# Editing a nanobody against a bacterial DUF4326 protein

The target was a bacterial protein containing a DUF4326 domain, and the binder was a 119-residue nanobody.

Target sequence: MEPRRIQMRRSAGWRKPPEAIYVGRPTIWGNPWVVGGRAHGALGPQEAQAKYEQALTRGELRDRQGNALIDRIRELEGHDLACWCAPGQACHADVLLRYANTPR

Starting nanobody: EVQLVESGGGVVQPGGSLRLSCAASGFTNSPPVMYWYRQAAGIERELIASIDLSGDTYYVDSVKGRFTISRDNSENTMYLQMNSLRAEDTGLYYCATPYIGDDEWETVWGQGTLVTVSS

Backbone model:
């Protein structure tokens, strides 16, 4: 089955599937342009997603050791990715899914 | 370790100008985006402007045309030029940026610089 985005839930009894990877803040995969868990000011969800994609592909998103996250993207290959975004809302998890699962 | 330090606040008359600075130190990588927030007494901090590494800027409506954000990546310093200041601009101004610590994004905040617009 193809990896997909899934929505995190606060419902009683709901738990993230163990094989899914949470990619929201504060994980290293979080979107810096989404402040306070949602876009604020001049950015909507689609613009925040576009900023994330540009920064990821330009190697501007880096871990503490200086490794670009795009070079670590294979860590996400084959996993469903979990985030808080509503179904249908533009989300950085869609960017991660695409780049993590692109054939070599 | 990583640190943001604001400066340039002060007391100014309505219609006046101030330039704020935010010096970043201890960062391994240039921050992908930097923010200015402000906080009036008794109110939640609000984002007022941002600038990314490519130089793209964003402003909230209440400051558009009056404030200009800029960034010197070679000095890891961000600036906020504030013109045509109004009484409602009074508040504590913070710079902020995301930073990847050990295993997570953190928001690094400065301690703030006070701007008072007195009539």
């Amino acid at each position: 089955m193809e990896p997909r985005r899934i929505q995190m839930r606060r419902s009683a009894g709901w738990r993230k599937p163990p094989e899914a990877i949470y990619v929201g803040r504060p994980t290293i995969w979080g979107n810096p342009w989404v402040v306070g868990g949602r876009a604020h000011g001049a950015l909507g969800p689609q613009e925040a997603q576009a900023k994330y994609e540009q920064a990821l592909t330009r190697g501007e998103l880096r871990d503490r050791q200086g490794n670009a996250l795009i070079d670590r993207i294979r860590e996400l290959e084959g996993h469903d990715l979990a985030c808080w975004c509503a179904p249908g809302q533009a989300c950085h998890a869609d960017v991660l899914l695409r780049y993590a699962n692109t054939p070599r | 370790e990583v640190q943001l330090v604001e400066s340039g606040g002060g007391v100014v008359q309505p219609g006046g100008s101030l330039r704020l600075s935010c010096a970043a130190s201890g960062f391994t990588n240039s921050p992908p985006v930097m923010y200015w927030y402000r906080q009036a007494a008794g109110i939640e901090r609000e984002l007022i402007a941002s600038i990314d590494l490519s130089g793209d800027t964003y402003y909230v409506d209440s400051v558009k045309g009056r404030f200009t954000i800029s960034r010197d990546n070679s000095e890891n310093t961000m600036y906020l030029q504030m013109n045509s200041l109004r009484a409602e601009d009074t508040g504590l101004y913070y710079c902020a940026t995301p930073y990847i610590g050990d295993d997570e994004w953190e928001t690094v905040w400065g301690q703030g610089t006070l701007v008072t617009v007195s009539s």

The site consisted mostly of loops. It offered nonpolar surface at target P26, I28, P32, W33 and L61, along with charges at target R25, K51, E60 and R64. Numbering runs sequentially along each chain, and residues belong to the nanobody unless marked as the target's.

All structures and binding outcomes here were computed, and none was checked by experiment. Each trial was built on, and compared with, the best design so far, called the reference.

## Trial 1: D56Y

D56, in CDR2, formed a salt bridge with target K51. With D56Y in place, predicted binding fell. The nanobody could no longer be placed reliably on the target, possibly because a neutral tyrosine cannot replace the charge pairing.

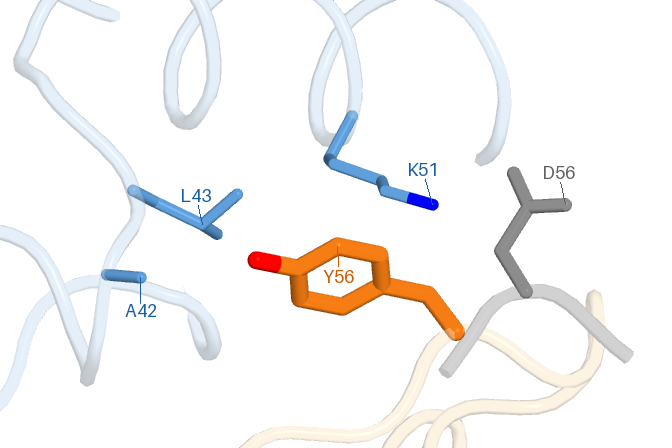
D56Y near target A42, L43 and K51, with the old side chain in gray, the new one in orange and target residues in blue. Throughout, dashed lines are the polar contacts of just the one model drawn; the text counts only contacts that most of the models share.

## Trial 2: G101Y

G101, in CDR3, only grazed target R64. The computed verdict on G101Y was a loss. No dependable model of the complex emerged, though the bulky ring may have been hard to accommodate in this loop.

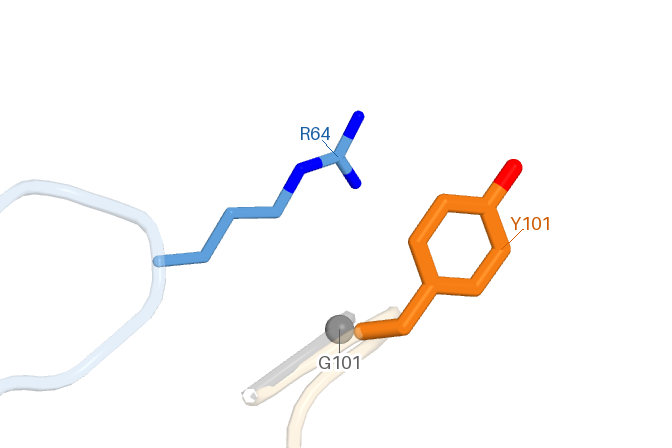
G101Y beside target R64.

## Trial 3: Y58W

Y58, in CDR2, rested against target A42. Variant Y58W showed about the same predicted affinity and was not kept. Tryptophan reached target G41 as well as A42, but covering more of these small residues apparently added little.

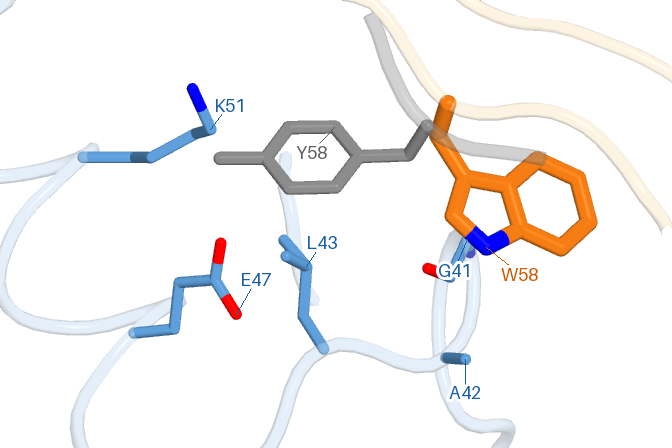
Y58W with target G41, A42 and L43.

## Trial 4: P32S

The nanobody's P32, in CDR1, sat against target L61. Introducing P32S lowered predicted binding and left the binding orientation uncertain. Serine is more polar and flexible than proline, so it may have given up both a nonpolar contact and some control of loop shape.

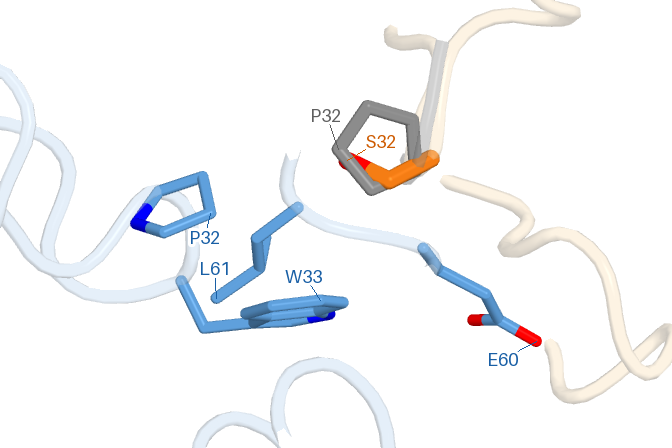
P32S with target P32, W33, E60 and L61.

## Trial 5: Y35V

Y35, in CDR1, hydrogen-bonded to the backbone of target P32. Under Y35V, modelled affinity hardly moved, and the reference stayed. Valine touched target H40, and the nanobody's P32 met target P32. These contacts may have offset the missing hydrogen bond.

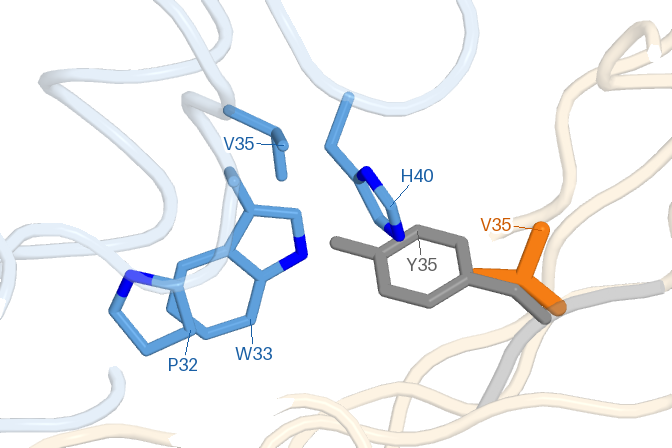
Y35V with target P32, W33, V35 and H40.

## Trial 6: V33I + L53F + I100L

These edits spanned all three CDRs: V33 touched target W33, L53 target E60, and I100 target I28. Predicted binding after the combination was reduced. Without a trustworthy bound structure, there were no new contacts to explain the loss, and no single edit could be blamed.

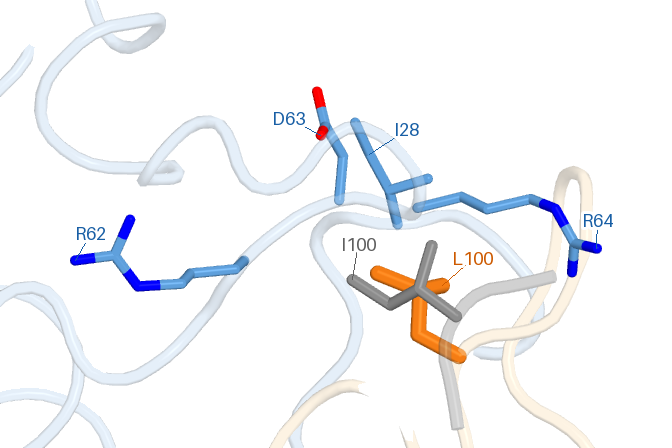
I100L with target I28, R62, D63 and R64.

## Trial 7: I100V + E106K + T107D

In CDR3, I100 lay against target I28, E106 had no lasting target contact, and T107 hydrogen-bonded to target R25. With I100V + E106K + T107D in place, predicted binding rose, and all three edits entered the reference.

D107 formed a salt bridge with target R25, V100 touched target D63, and K106 still had no steady partner. The nanobody's P32 also met target P32. Pairing a carboxylate with arginine is a plausible source of the gain, but the edits were not tested separately.

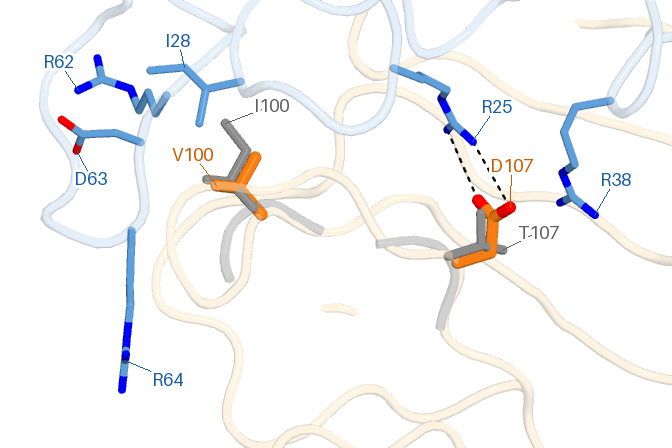
I100V and T107D with target R25, I28 and D63.

## Trial 8: G101Q

In the new reference, G101 made no consistent contact with the target. The computed verdict on G101Q was a gain, and the edit was carried forward. Glutamine found no steady partner either, so the contacts did not explain the improvement.

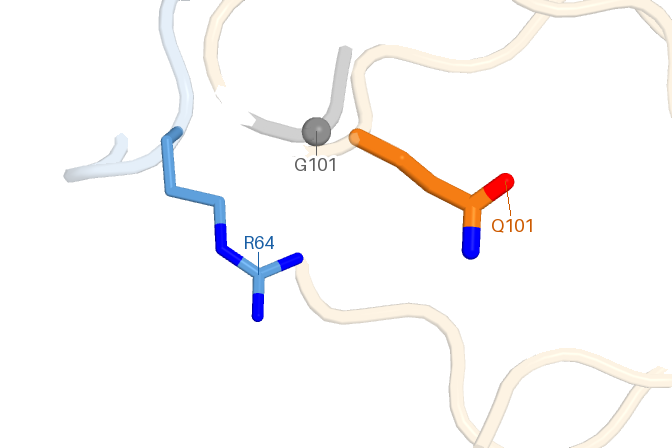
G101Q beside target R64.

## Trial 9: P32M

The nanobody's P32 now nestled against target P32, W33 and L61. Variant P32M showed a large loss in predicted affinity.

Methionine kept those neighbours, but N29 lost its contacts with target R62 and D63, and D52 lost a hydrogen bond to target W33. As with serine, removing proline may have altered the way CDR1 seated the nanobody.

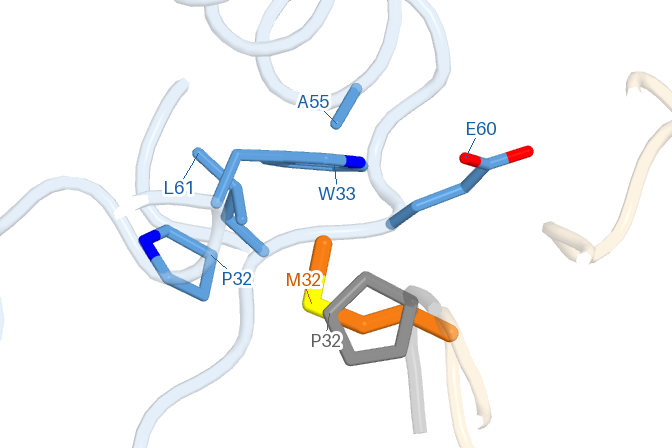
P32M with target P32, W33 and L61.

## Trial 10: N29F

N29, in CDR1, leaned on target R62 and hydrogen-bonded to the backbone of target D63. Introducing N29F left predicted binding about level, so the reference was unchanged.

Phenylalanine touched target R62 and G66, while the hydrogen bond disappeared and V100 lost a contact with target I28. The ring's added surface may have roughly balanced those losses.

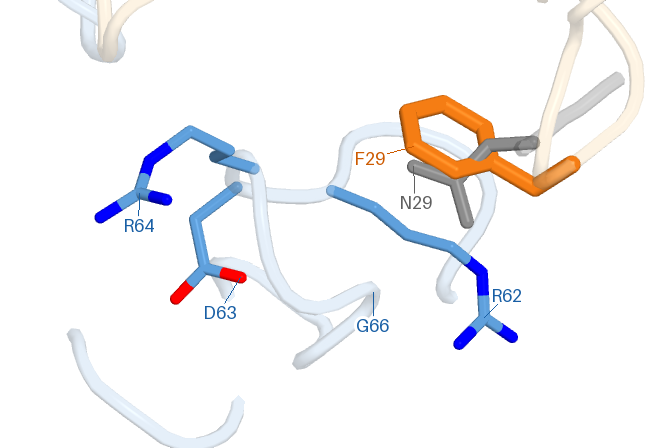
N29F with target R62, D63, R64 and G66.

## Trial 11: N29F + Y58H + E104A

N29 engaged target R62 and D63, Y58 touched target A42, and E104 in CDR3 lay against target P26. Under these three edits, modelled affinity moved downward.

F29 touched target R62, H58 target L43, and A104 target P26. V100 traded target I28 for R64, and D52 lost its hydrogen bond to target W33 and its packing against target K51. Since N29F alone was neutral, the cost probably came from the other edits or from the combination.

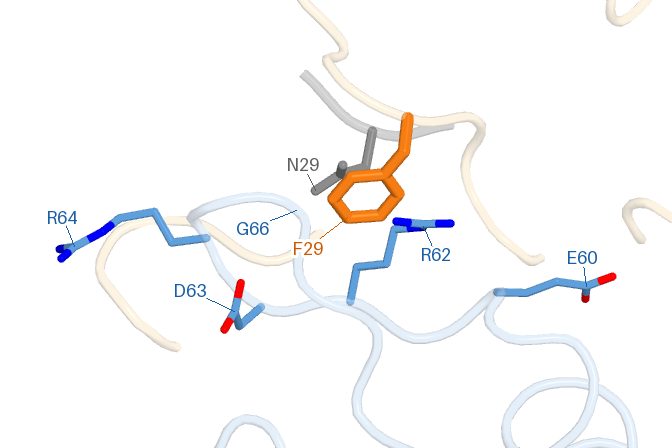
N29F with target E60, R62, D63 and G66.

## Trial 12: E104W

Here E104, which touched target P26, was changed alone. Predicted binding after E104W was reduced. Tryptophan met the same proline and gained no other partner, so the contacts offered no clear reason for the drop.

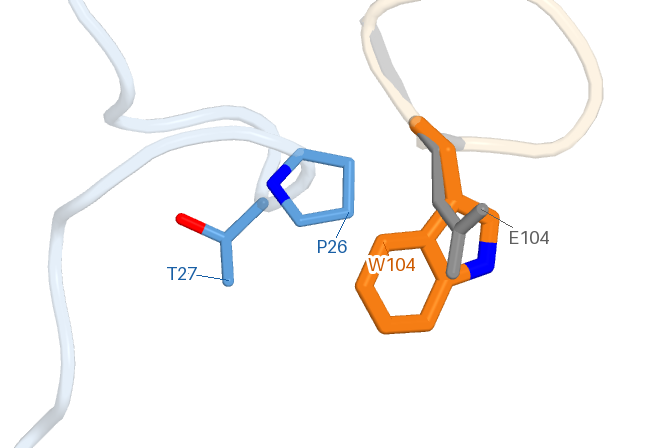
E104W with target P26 and T27.

## Trial 13: T28E + V33L + W105L

In CDR1, T28 brushed target R64 and V33 touched target W33. W105, in CDR3, lay against target I28, G30, P32 and L61, and hydrogen-bonded to the backbone of target P26, I28 and G30. With all three edits in place, predicted binding fell.

E28 formed a salt bridge with target R64, which V100 also reached, and L33 added target P32. L105 touched target R25 and G30 and kept the backbone bond to target P26, but lost the other hydrogen bonds. N29 lost its bond to target D63, and D52 lost contacts with target W33 and K51. Removing the broad indole ring may have hurt, though its effect was not isolated.

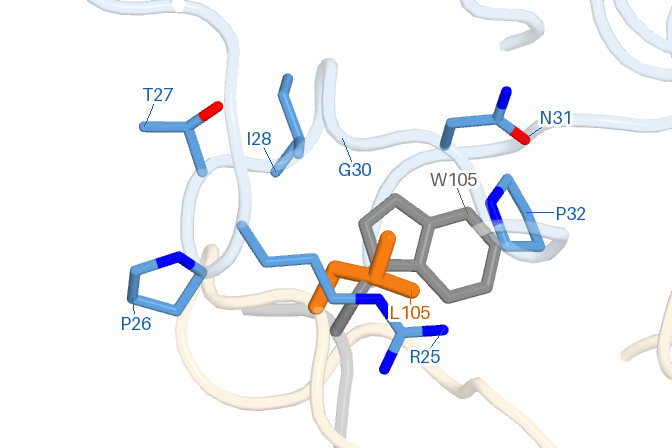
W105L with target R25, P26, I28, G30 and P32.

## Trial 14: P32L + V100T + W105Y

The nanobody's P32 touched target P32, W33 and L61, V100 touched target I28 and D63, and W105 spanned the target loop from P26 to P32. The computed verdict on this combination was a large loss.

L32 exchanged target P32 for E60, and T100 exchanged target I28 for R64. Y105 kept much of the packing but lacked the hydrogen bonds to target I28 and G30. D52 and L53 also lost contacts. Replacing proline was a likely contributor, given the single edits there.

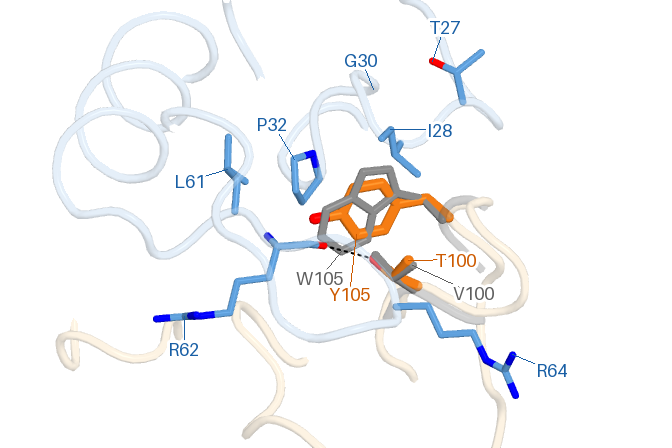
W105Y and V100T with target I28, G30, P32 and R64.

## Trial 15: N29D + V100S + D107M

N29 contacted target R62 and D63, V100 touched target I28 and D63, and D107 paired with target R25. This variant showed a large loss in predicted affinity, and no convincing bound arrangement was found. Removing the salt bridge, shrinking a nonpolar side chain and putting an acid near target D63 could each have contributed.

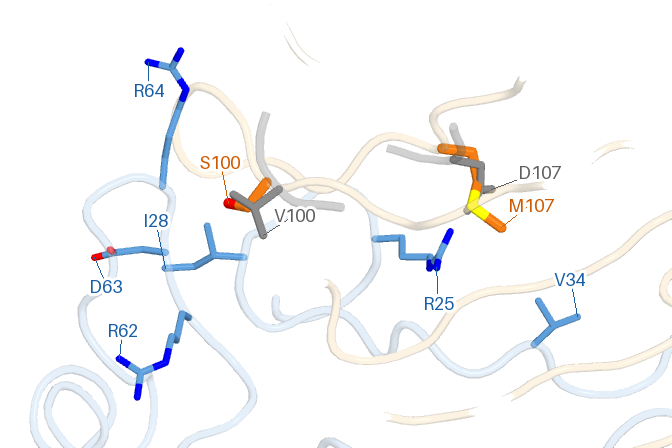
V100S and D107M with target R25, I28 and D63.

## Trial 16: V33L

V33 sat against target W33. Introducing V33L alone lowered predicted binding. Leucine kept that contact and reached target H40, but D52 lost contacts with target W33 and K51, and V100 parted from target I28. The longer side chain may have nudged the interface out of alignment.

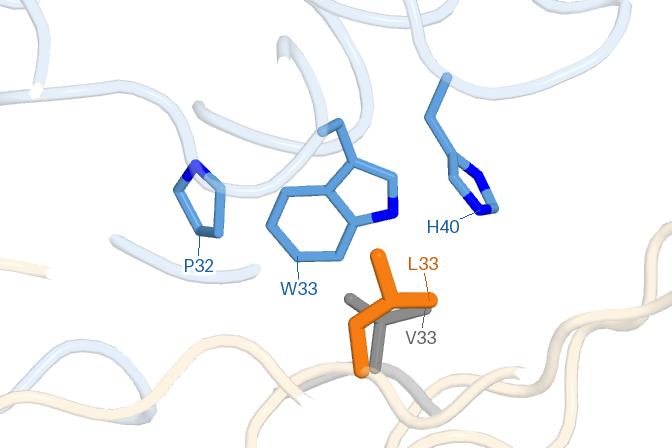
V33L with target P32, W33 and H40.

## Trial 17: L53D

L53, in CDR2, rested on target E60. Under L53D, modelled affinity moved sharply downward. Aspartate put a negative charge close to that glutamate, making repulsion the likely cause. D52 also lost contacts with target W33 and K51, and a new backbone hydrogen bond between D103 and target I28 evidently did not compensate.

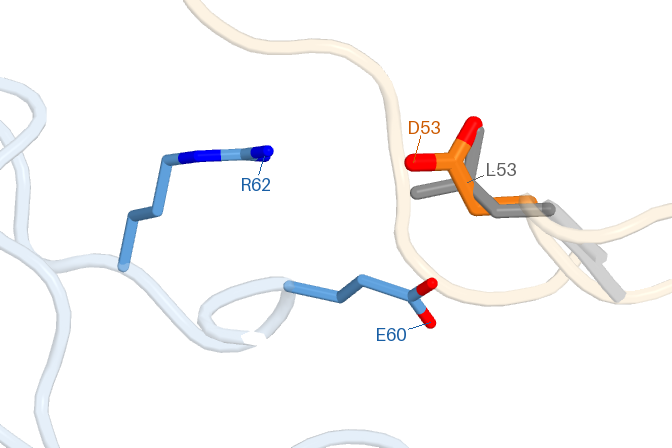
L53D with target E60 and R62.

## Trial 18: Y35M

In this reference, Y35 touched target V34 and hydrogen-bonded to its backbone. Predicted binding after Y35M was improved, and the edit was kept.

Methionine lay against target H40, while D52 lost some packing against target K51. Valine had reached the same histidine without a gain, so methionine's longer, flexible chain may have fitted better, although the two were tried on different references.

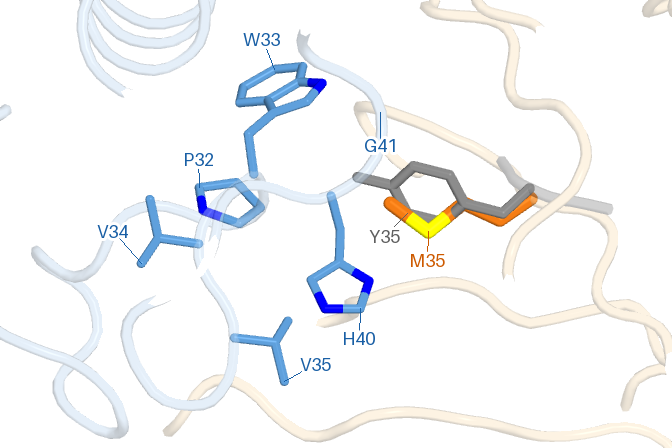
Y35M with target W33, V34, V35 and H40.

## The final design

The best design carried Y35M + I100V + G101Q + E106K + T107D. Its predicted binding was far better than the starting nanobody's, and its interface was modelled with confidence.

Final sequence: EVQLVESGGGVVQPGGSLRLSCAASGFTNSPPVMMWYRQAAGIERELIASIDLSGDTYYVDSVKGRFTISRDNSENTMYLQMNSLRAEDTGLYYCATPYVQDDEWKDVWGQGTLVTVSS

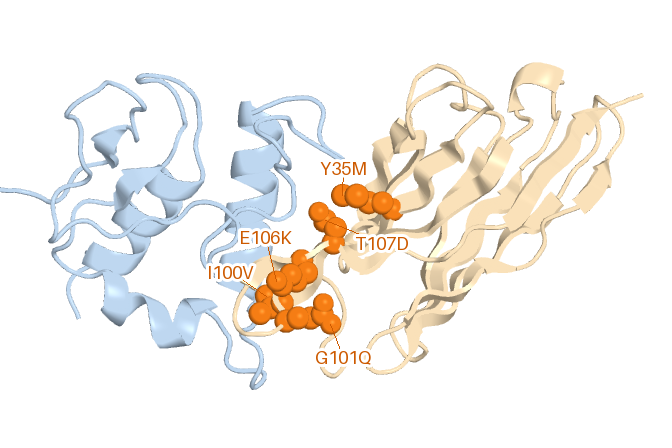
The whole final complex, with the target in pale blue, the nanobody in pale orange and side chains that differ from the start as orange spheres.

## What this target wants from a binder

In CDR3, the predictions favored tryptophan at 105, which combined broad packing with hydrogen bonds to the target's backbone, along with an acid at 107 facing target R25 and valine at 100. The evidence for all three came from combined edits. Single edits supported glutamine at 101 and glutamate over tryptophan at 104.

In CDR1, they favored proline at 32, compact valine at 33 against target W33, and methionine at 35 against target H40. In CDR2, they favored nonpolar leucine at 53 and keeping the acid at 56 near target K51. D52 was never edited, but its hydrogen bond to target W33 vanished in many designs predicted to bind less well.

Positions 29 and 58 tolerated larger aromatic side chains without benefit. The predictions argued most strongly against replacing the nanobody's P32 or placing a negative charge beside target E60.